The target was the very short patch repair endonuclease from Burkholderiales.

Target sequence: MDKVSREKRSEVMRAVRSRDTKPELVVRRTAYALGFRFRVNVKDLPGRPDLAIKSRKKAIFIHGCFWHRHQNCKRSTLPRSNQAYWAKKFAENIKRDELTMATYRSMGWEPLVIWECELADREALSERIKLYLTF

Starting nanobody, numbered sequentially along the chain: DVQLQASGGGSVQAGGSLRLSCVASQNVSNLDLMGWYRQVPGSQRERVALIYNDRKSLAGSVEGRFTISRDNAKNSIYLQMNNLKPEDSAVYYCRAISRGSYWGQGTQVTVSS

Predicted starting complex, target first:
């Protein structure tokens, strides 16, 4: 049996080691450990999801709570200075996120959004990813 | 964190129906994965039904008899259980999965033959 994916697995593991503190690496490592195989940073899908499995119509977005304005979240702070700049930047991000999700729904997909503040409980994260990818 | 309160259990004869309710302390539209599990003494909790946005999944043993639904205005999910069988007797728990795994207190369902 040819292990063509061995080279891809090695590439994924090297990327994981070089960025192992970042939220996207935590999610990738979790999905990989569960036995899923996926593409990362998928350019030809709306919004370039962090992880996707096209055959299952599954896409995962990992949102920074500050940048994407996670509601009722302590990490979604409001800067004290340059408030006009930040208000515009946040509005642009929110609108882009809404348009992206609407595009997926028009394709018959329902993406999963994982917020950076939702990574601490690794068992809950693993269960959530498993249930989503097999739903 | 999320507080969940399950209710609606009780005793019924085989073939009967019950509707379980689970009220969340926050808007259920903000909880991606919610569902119902059940447990008989001495066993692990088993998954009965899941809801993710508008998508629903039922365990094979209850498919066609149970229905899961969500009411965002009441911050609730429901489990409609029809054609109940003695093997459906268990403590039923609602669950939410987001930043953590949150469980409601159980509600007993007892089905007599």
């Amino acid at each position: 049996m040819d292990k063509v994916s061995r080279e891809k697995r090695s590439e994924v593991m090297r990327a994981v080691r070089s960025r192992d503190t970042k939220p996207e690496l935590v999610v990738r490592r979790t999905a990989y450990a569960l036995g899923f195989r996926f593409r990362v940073n998928v350019k030809d899908l709306p919004g370039r999801p962090d992880l996707a499995i096209k055959s299952r119509k599954k896409a995962i977005f990992i949102h920074g709570c500050f940048w994407h304005r996670h509601q009722n979240c302590k990490r979604s702070t409001l800067p004290r200075s340059n408030q006009a700049y930040w208000a515009k930047k946040f509005a642009e991000n929110i609108k882009r996120d809404e348009l992206t999700m609407a595009t997926y729904r028009s394709m018959g997909w329902e993406p999963l959004v994982i917020w950076e503040c939702e990574l601490a409980d690794r068992e809950a994260l693993s269960e959530r990813i498993k249930l989503y990818l097999t739903f | 964190d999320v507080q969940l309160q399950a209710s609606g259990g009780g005793s019924v004869q085989a073939g009967g129906s019950l509707r379980l309710s689970c009220v969340a302390s926050q808007n259920v539209s903000n909880l991606d994965l919610m569902g119902w599990y059940r447990q008989v003494p001495g066993s692990q909790r088993e998954r009965v039904a899941l809801i993710y946005n508008d998508r629903k999944s039922l365990a094979g043993s209850v498919e066609g008899r149970f229905t899961i639904s969500r009411d965002n205005a009441k911050n609730s999910i429901y489990l409609q259980m029809n054609n109940l069988k003695p093997e459906d007797s268990a403590v039923y728990y609602c669950r939410a999965i987001s930043r953590g795994s949150y469980w409601g207190q159980g509600t007993q369902v007892t089905v007599s033959s």

All structures and effects on binding described here were computed, not measured.

The first trial swapped asparagine 53 to alanine and serine 101 to threonine, and ranked about level with the starting design, which remained the baseline. In CDR2, Ala53 still lay against the target's Glu110 but lost the hydrogen bond to it. In CDR3, Thr101 only grazed the target, as serine had. Either both swaps mattered little or their effects cancelled.

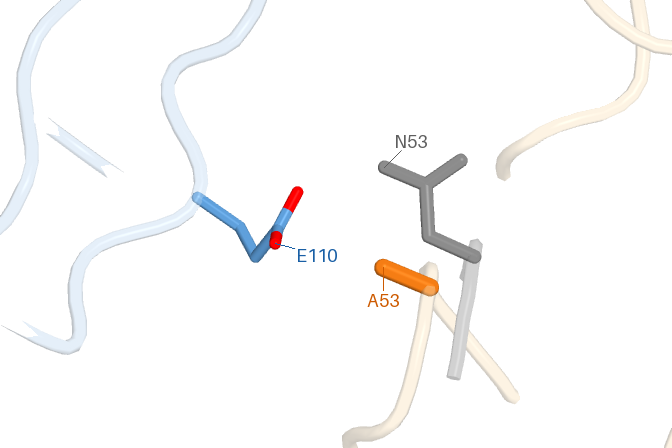
Asparagine 53 to alanine beside the target's Glu110, with the old side chain gray, the new one orange and the target blue. Here and below, any dashes link polar atoms that lie close in one sampled model; the description keeps to bonds found in a majority of the models.

Leucine 33 to tyrosine, together with tyrosine 52 to leucine, was predicted to impair binding. Tyr33 in CDR1 left the target's Arg128 and reached Tyr132, hydrogen bonding to its backbone. The old Tyr52 had covered the target's Glu110, Tyr132 and Phe135 and bonded to the Pro111 backbone, whereas Leu52 kept only Phe135. Losing that broad ring may have outweighed any gain.

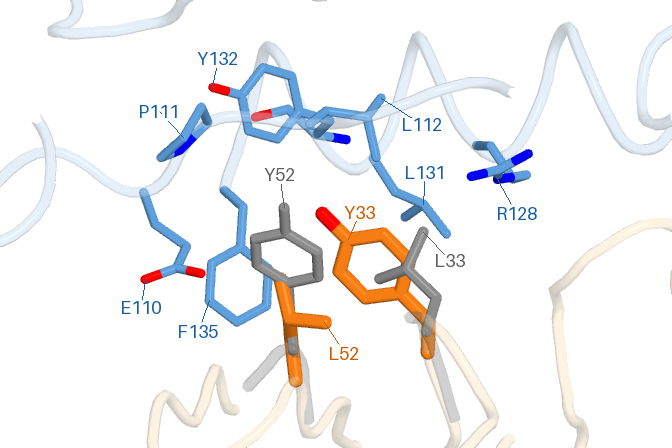
Leucine 33 to tyrosine and tyrosine 52 to leucine, near target Glu110, Tyr132 and Phe135.

Swapping glycine 100 to phenylalanine left the ranking essentially unchanged. This CDR3 glycine had skimmed the target's Asp121 and Ala124. The ring settled against Asp121, but a carboxylate probably offered it little hydrophobic surface.

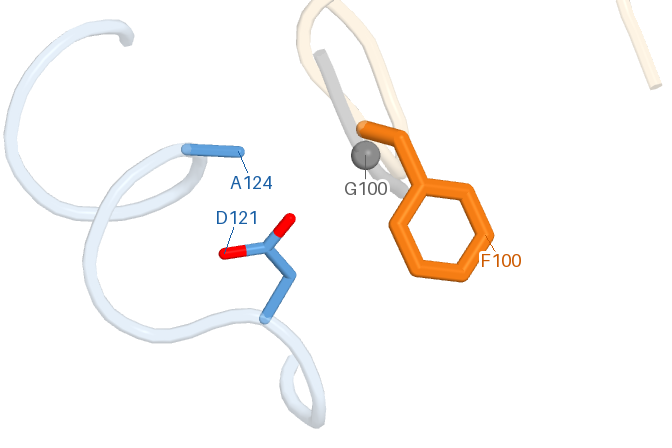
Glycine 100 to phenylalanine, with target Asp121 and Ala124.

Glycine 100 to glutamine also made no appreciable difference to predicted binding. Gln100 merely brushed the same target residues, suggesting a tolerant position at the rim of the interface.

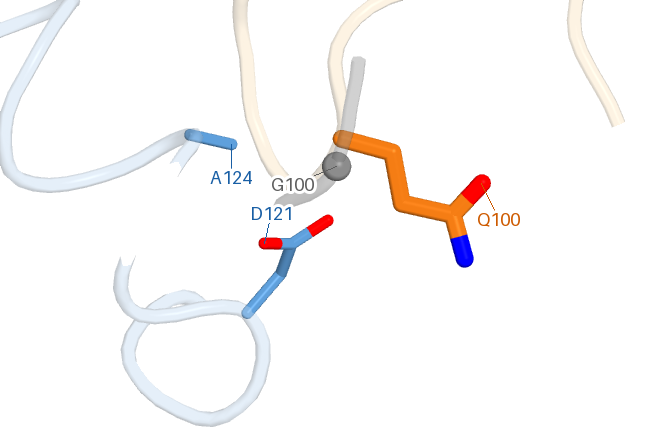
Glycine 100 to glutamine, with target Asp121 and Ala124.

A trial combining leucine 33 to glutamate and arginine 99 to tyrosine ranked far lower, and the complex could not be modelled reliably. Leu33 had rested on the target's Arg128, Leu131 and Phe135, and Arg99 in CDR3 on its Glu118. Burying a charge against Leu131 and Phe135 would plausibly be costly, though the swaps were not tested separately.

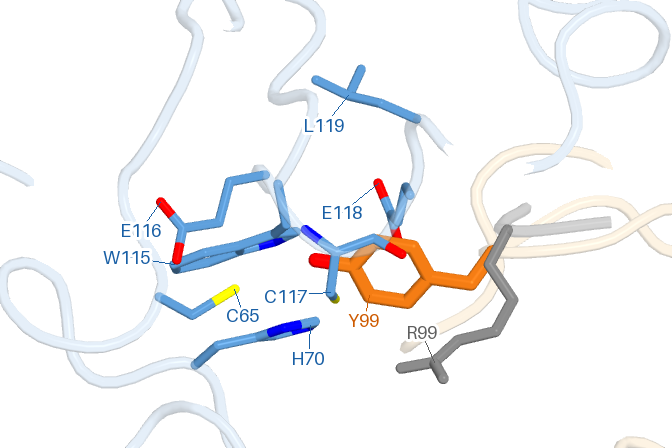
Arginine 99 to tyrosine, laid onto the earlier design's pose, near target Trp115, Cys117 and Glu118.

With leucine 33 to proline alone, the nanobody was expected to be a far weaker binder. Again no trustworthy pose emerged. Proline lacks leucine's reach toward the target's Leu131 and Phe135 and restricts the backbone, so it may have both removed packing and distorted CDR1.

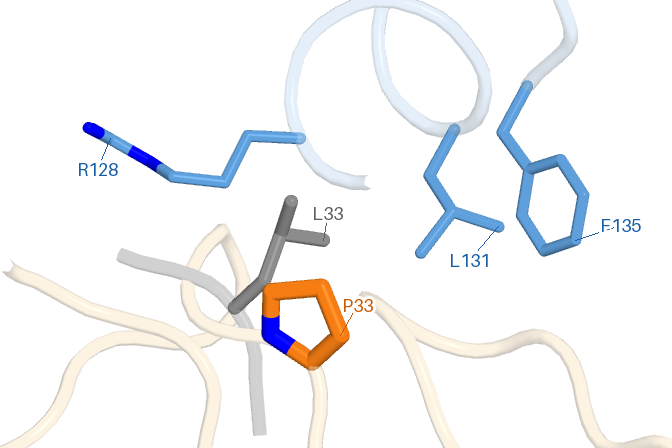
Leucine 33 to proline, with target Arg128, Leu131 and Phe135.

Aspartate 32 to glutamate ranked about the same as the baseline. The longer CDR1 side chain preserved the salt bridge to the target's Arg128, although neighbouring Leu33 slipped off the target's Leu131. Either acid apparently served.

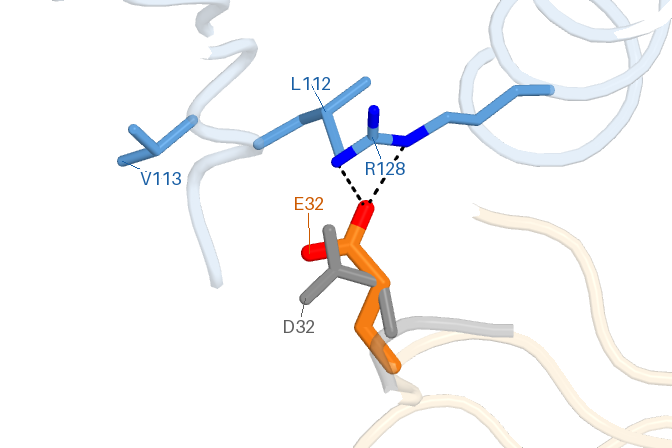
Aspartate 32 to glutamate, with target Leu112, Val113 and Arg128.

Leucine 33 to phenylalanine was predicted to improve binding and became the new baseline. Phe33 kept the target's Leu131 and Phe135 and exchanged Arg128 for Tyr132, so a nonpolar ring seemed to suit this partly aromatic patch. Elsewhere, the binder's Arg99 gained a hydrogen bond to the backbone of target Cys117, and the binder's Arg55 no longer sat near the like charge of target Lys58.

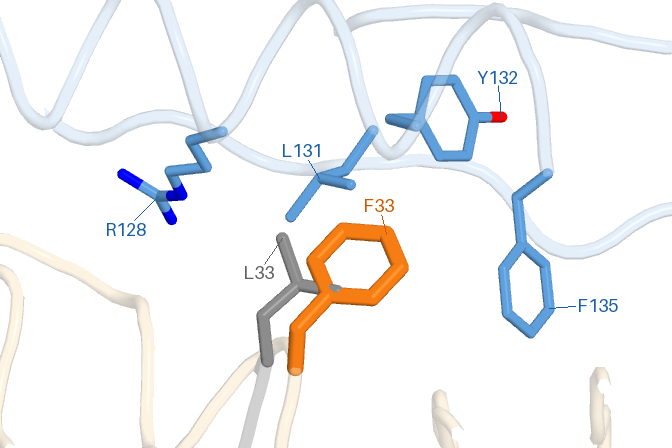
Leucine 33 to phenylalanine, with target Arg128, Leu131, Tyr132 and Phe135.

Pairing aspartate 32 to glutamate with leucine 50 to tyrosine lowered the ranking. The salt bridge to target Arg128 survived, but Tyr50 in CDR2 touched only the target's Leu131, where leucine had also met Phe135. New packing by the binder's Phe33, Arg47 and Ile97 did not compensate. Since Glu32 had been neutral on the previous baseline, the bulkier Tyr50 was the likelier cause.

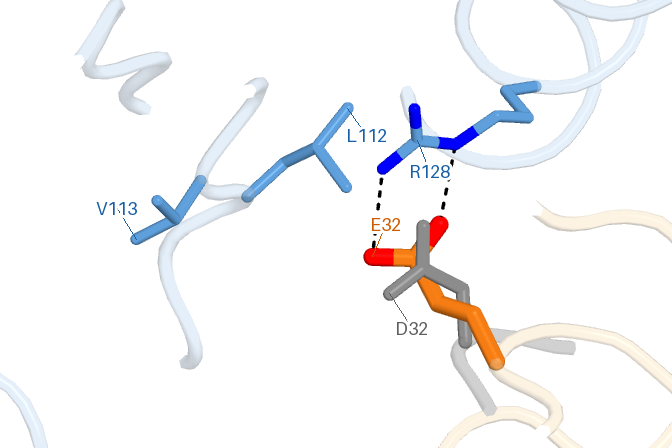
Aspartate 32 to glutamate, beside target Leu112, Val113 and Arg128.

Asparagine 53 to aspartate plus glycine 100 to lysine was expected to give a weaker binder. Asp53 replaced a hydrogen bond to the target's Glu110 with a close approach of negative charges, while Lys100 hardly engaged the target. Repulsion was a plausible explanation, although the binder's Arg99 also lost its bond to target Cys117.

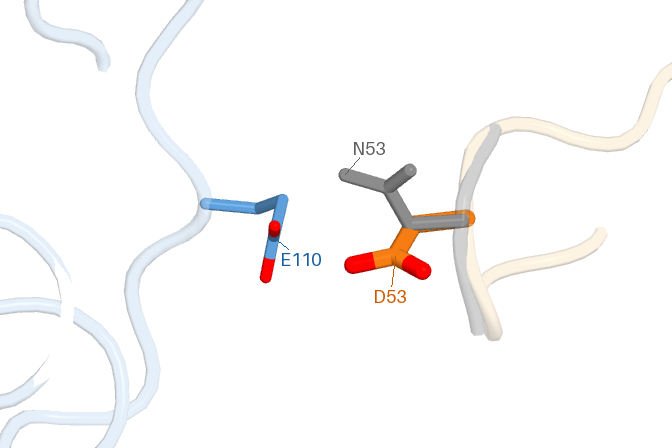
Asparagine 53 to aspartate, with target Glu110.

The swap of serine 98 to valine ranked lower. Serine had only skirted the target's Arg128, and the Val98 backbone now hydrogen bonded to it, but the bond from neighbouring Arg99 to target Cys117 disappeared. The branched side chain may have shifted CDR3, though the contacts did not clearly explain the result.

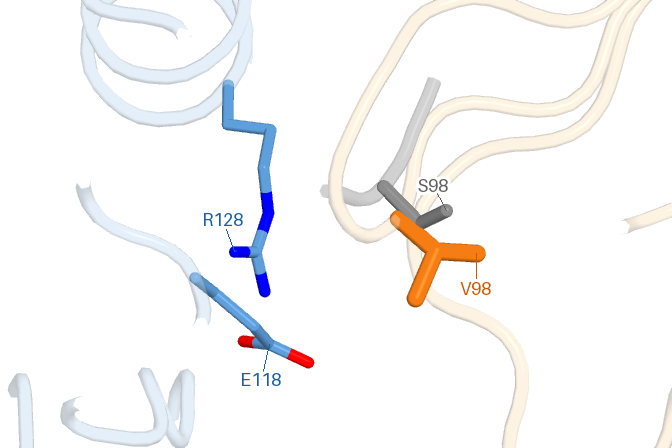
Serine 98 to valine, with target Glu118 and Arg128.

Changing arginine 55 to tyrosine was predicted to impair binding. This CDR2 position kept its hydrogen bond to the target's Gly108 backbone and its contact with Phe135, and added packing against Glu110. The binder's Arg99 again let go of target Cys117. A positive charge near the acidic Glu110 may have been useful, but the local contacts showed no obvious defect.

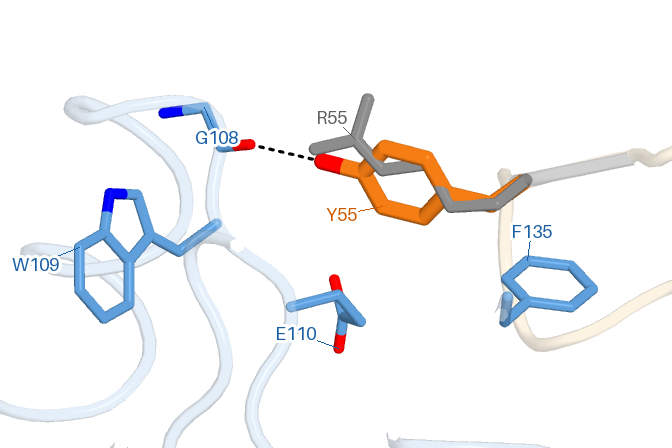
Arginine 55 to tyrosine, with target Gly108, Glu110 and Phe135.

A trial of tyrosine 52 to phenylalanine with arginine 95 to aspartate ranked below the baseline. Phe52 retained the ring's packing but could not bond to the target's Pro111 backbone. In CDR3, Arg95 had formed a salt bridge with target Glu127, whereas Asp95 made no lasting contact. The charge reversal looked the more damaging change, and a new salt bridge from the binder's Arg99 to target Glu118 did not rescue the design.

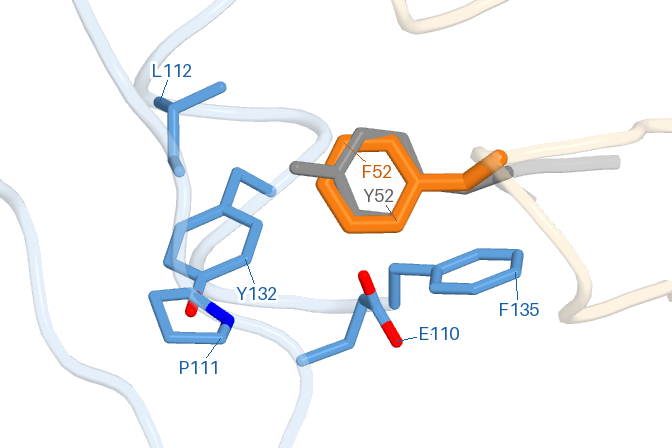
Tyrosine 52 to phenylalanine, with target Glu110, Pro111, Tyr132 and Phe135.

Aspartate 32 to tyrosine was expected to weaken binding. Tyr32 lay against the target's Arg128 and Glu118 and hydrogen bonded to the latter, but the salt bridge was gone. As glutamate had been tolerated here, negative charge opposite Arg128 appeared to matter more than added surface.

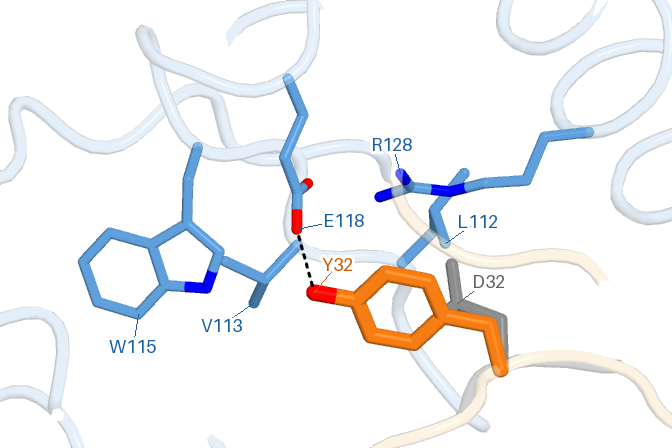
Aspartate 32 to tyrosine, with target Glu118 and Arg128.

Tyrosine 52 to phenylalanine, this time with arginine 99 to alanine, ranked higher, and both swaps entered the baseline. Phe52 still covered the target's Glu110, Leu112, Tyr132 and Phe135, and Ala99 still touched its Glu118. The hydrogen bonds to the target backbone at Pro111 and Cys117 were lost, so they seemed dispensable here. Having fewer polar groups to strip of water may have helped, but neither swap could be credited alone.

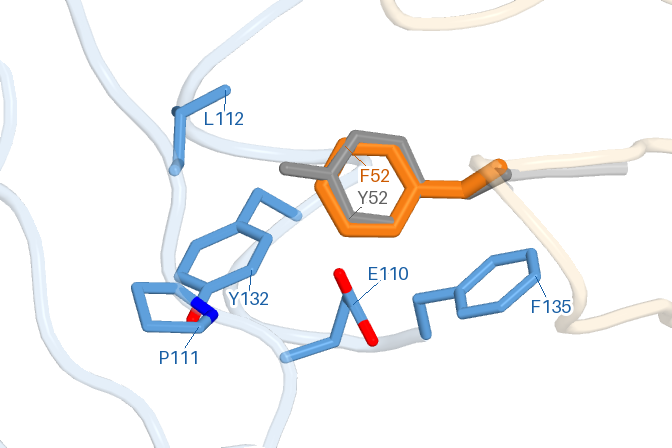
Tyrosine 52 to phenylalanine, among target Glu110, Leu112, Tyr132 and Phe135.

Phenylalanine 52 to lysine with serine 101 to tryptophan was predicted to impair binding severely. Lys52 lost the target's Leu112 while staying against Glu110, Tyr132 and Phe135, and Trp101 reached the target's Glu127. A charged chain was probably a poor substitute for a ring on this largely hydrophobic surface, even with Glu110 nearby, though tryptophan's bulk may have contributed.

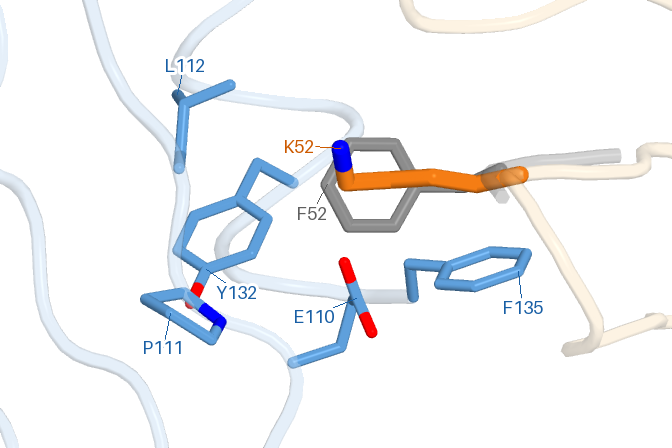
Phenylalanine 52 to lysine, with target Glu110, Leu112, Tyr132 and Phe135.

Phenylalanine 33 to tryptophan ranked lower. The larger ring kept the target's Leu131, Tyr132 and Phe135 and added Arg128. However, the binder's Asp32, Leu50 and Ile97 lost their packing against target Leu112, Phe135 and Leu131, respectively. Tryptophan seemed to overfill the site at its neighbours' expense.

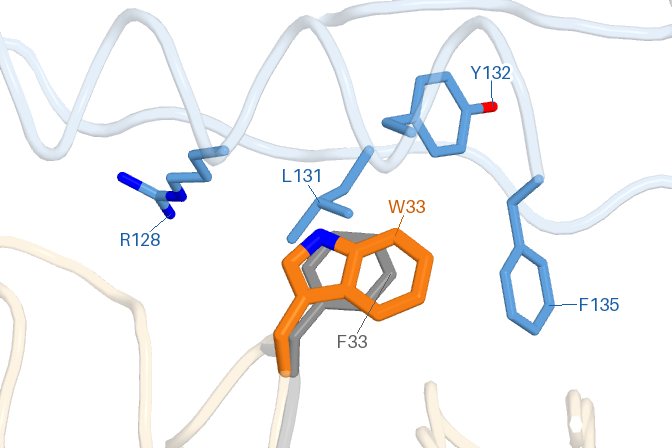
Phenylalanine 33 to tryptophan, with target Arg128, Leu131, Tyr132 and Phe135.

With isoleucine 97 to valine and serine 101 to isoleucine, the nanobody was expected to be a stronger binder, and both swaps were kept. In CDR3, Val97 held on to the target's Arg128 and Leu131 and added Glu127. Where serine had made only glancing contact, Ile101 lay along the target's helical Glu123, Ala124 and Glu127. Together they probably fitted CDR3 more closely to that helix, although the binder's Leu50 lost touch with target Leu131.

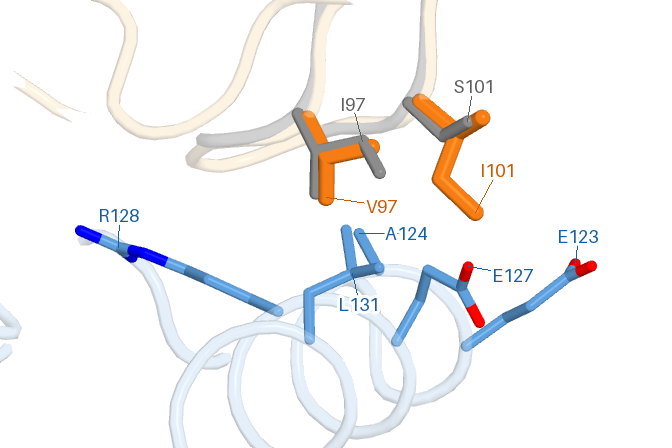
Isoleucine 97 to valine and serine 101 to isoleucine, with target Glu123, Ala124, Glu127, Arg128 and Leu131.

The best design overall carried Phe33, Phe52, Val97, Ala99 and Ile101. It ranked far higher than the start, and its interface was predicted with confidence.

Final sequence: DVQLQASGGGSVQAGGSLRLSCVASQNVSNLDFMGWYRQVPGSQRERVALIFNDRKSLAGSVEGRFTISRDNAKNSIYLQMNNLKPEDSAVYYCRAVSAGIYWGQGTQVTVSS

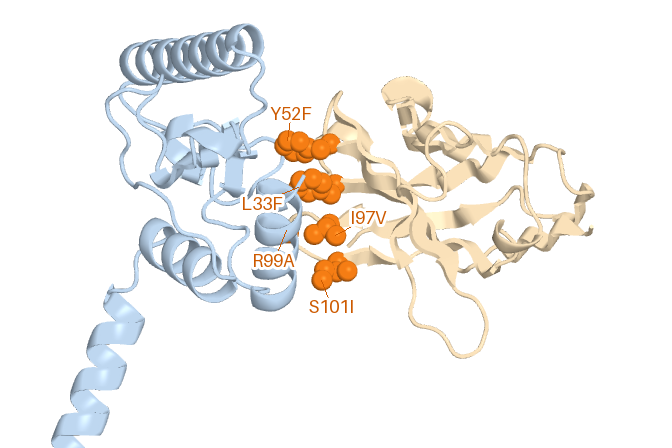
The whole final complex, with the target pale blue, the binder pale orange and side chains that differ from the start as orange spheres.

The predictions favored a hydrophobic centre over the target's Leu112, Leu131, Tyr132 and Phe135, built from phenylalanines at binder positions 33 and 52 and leucine at 50. Along the target helix from Glu123 to Leu131, they favored the branched aliphatic pair of Val97 and Ile101. Around this centre they preferred complementary polar groups: an acid at 32 for target Arg128, arginine at 95 for target Glu127, and a neutral residue at 53 and arginine at 55 near target Glu110. Alanine sufficed at binder position 99, and nothing tried at 100 brought a gain.

The binder residues to avoid, judging from single swaps, were proline or tryptophan at 33, tyrosine at 32 or 55, and valine at 98. Paired swaps argued less directly against charge at 33 or 52, loss of the ring at 52, tyrosine at 50, and acids at 53 or 95 facing the target's glutamates.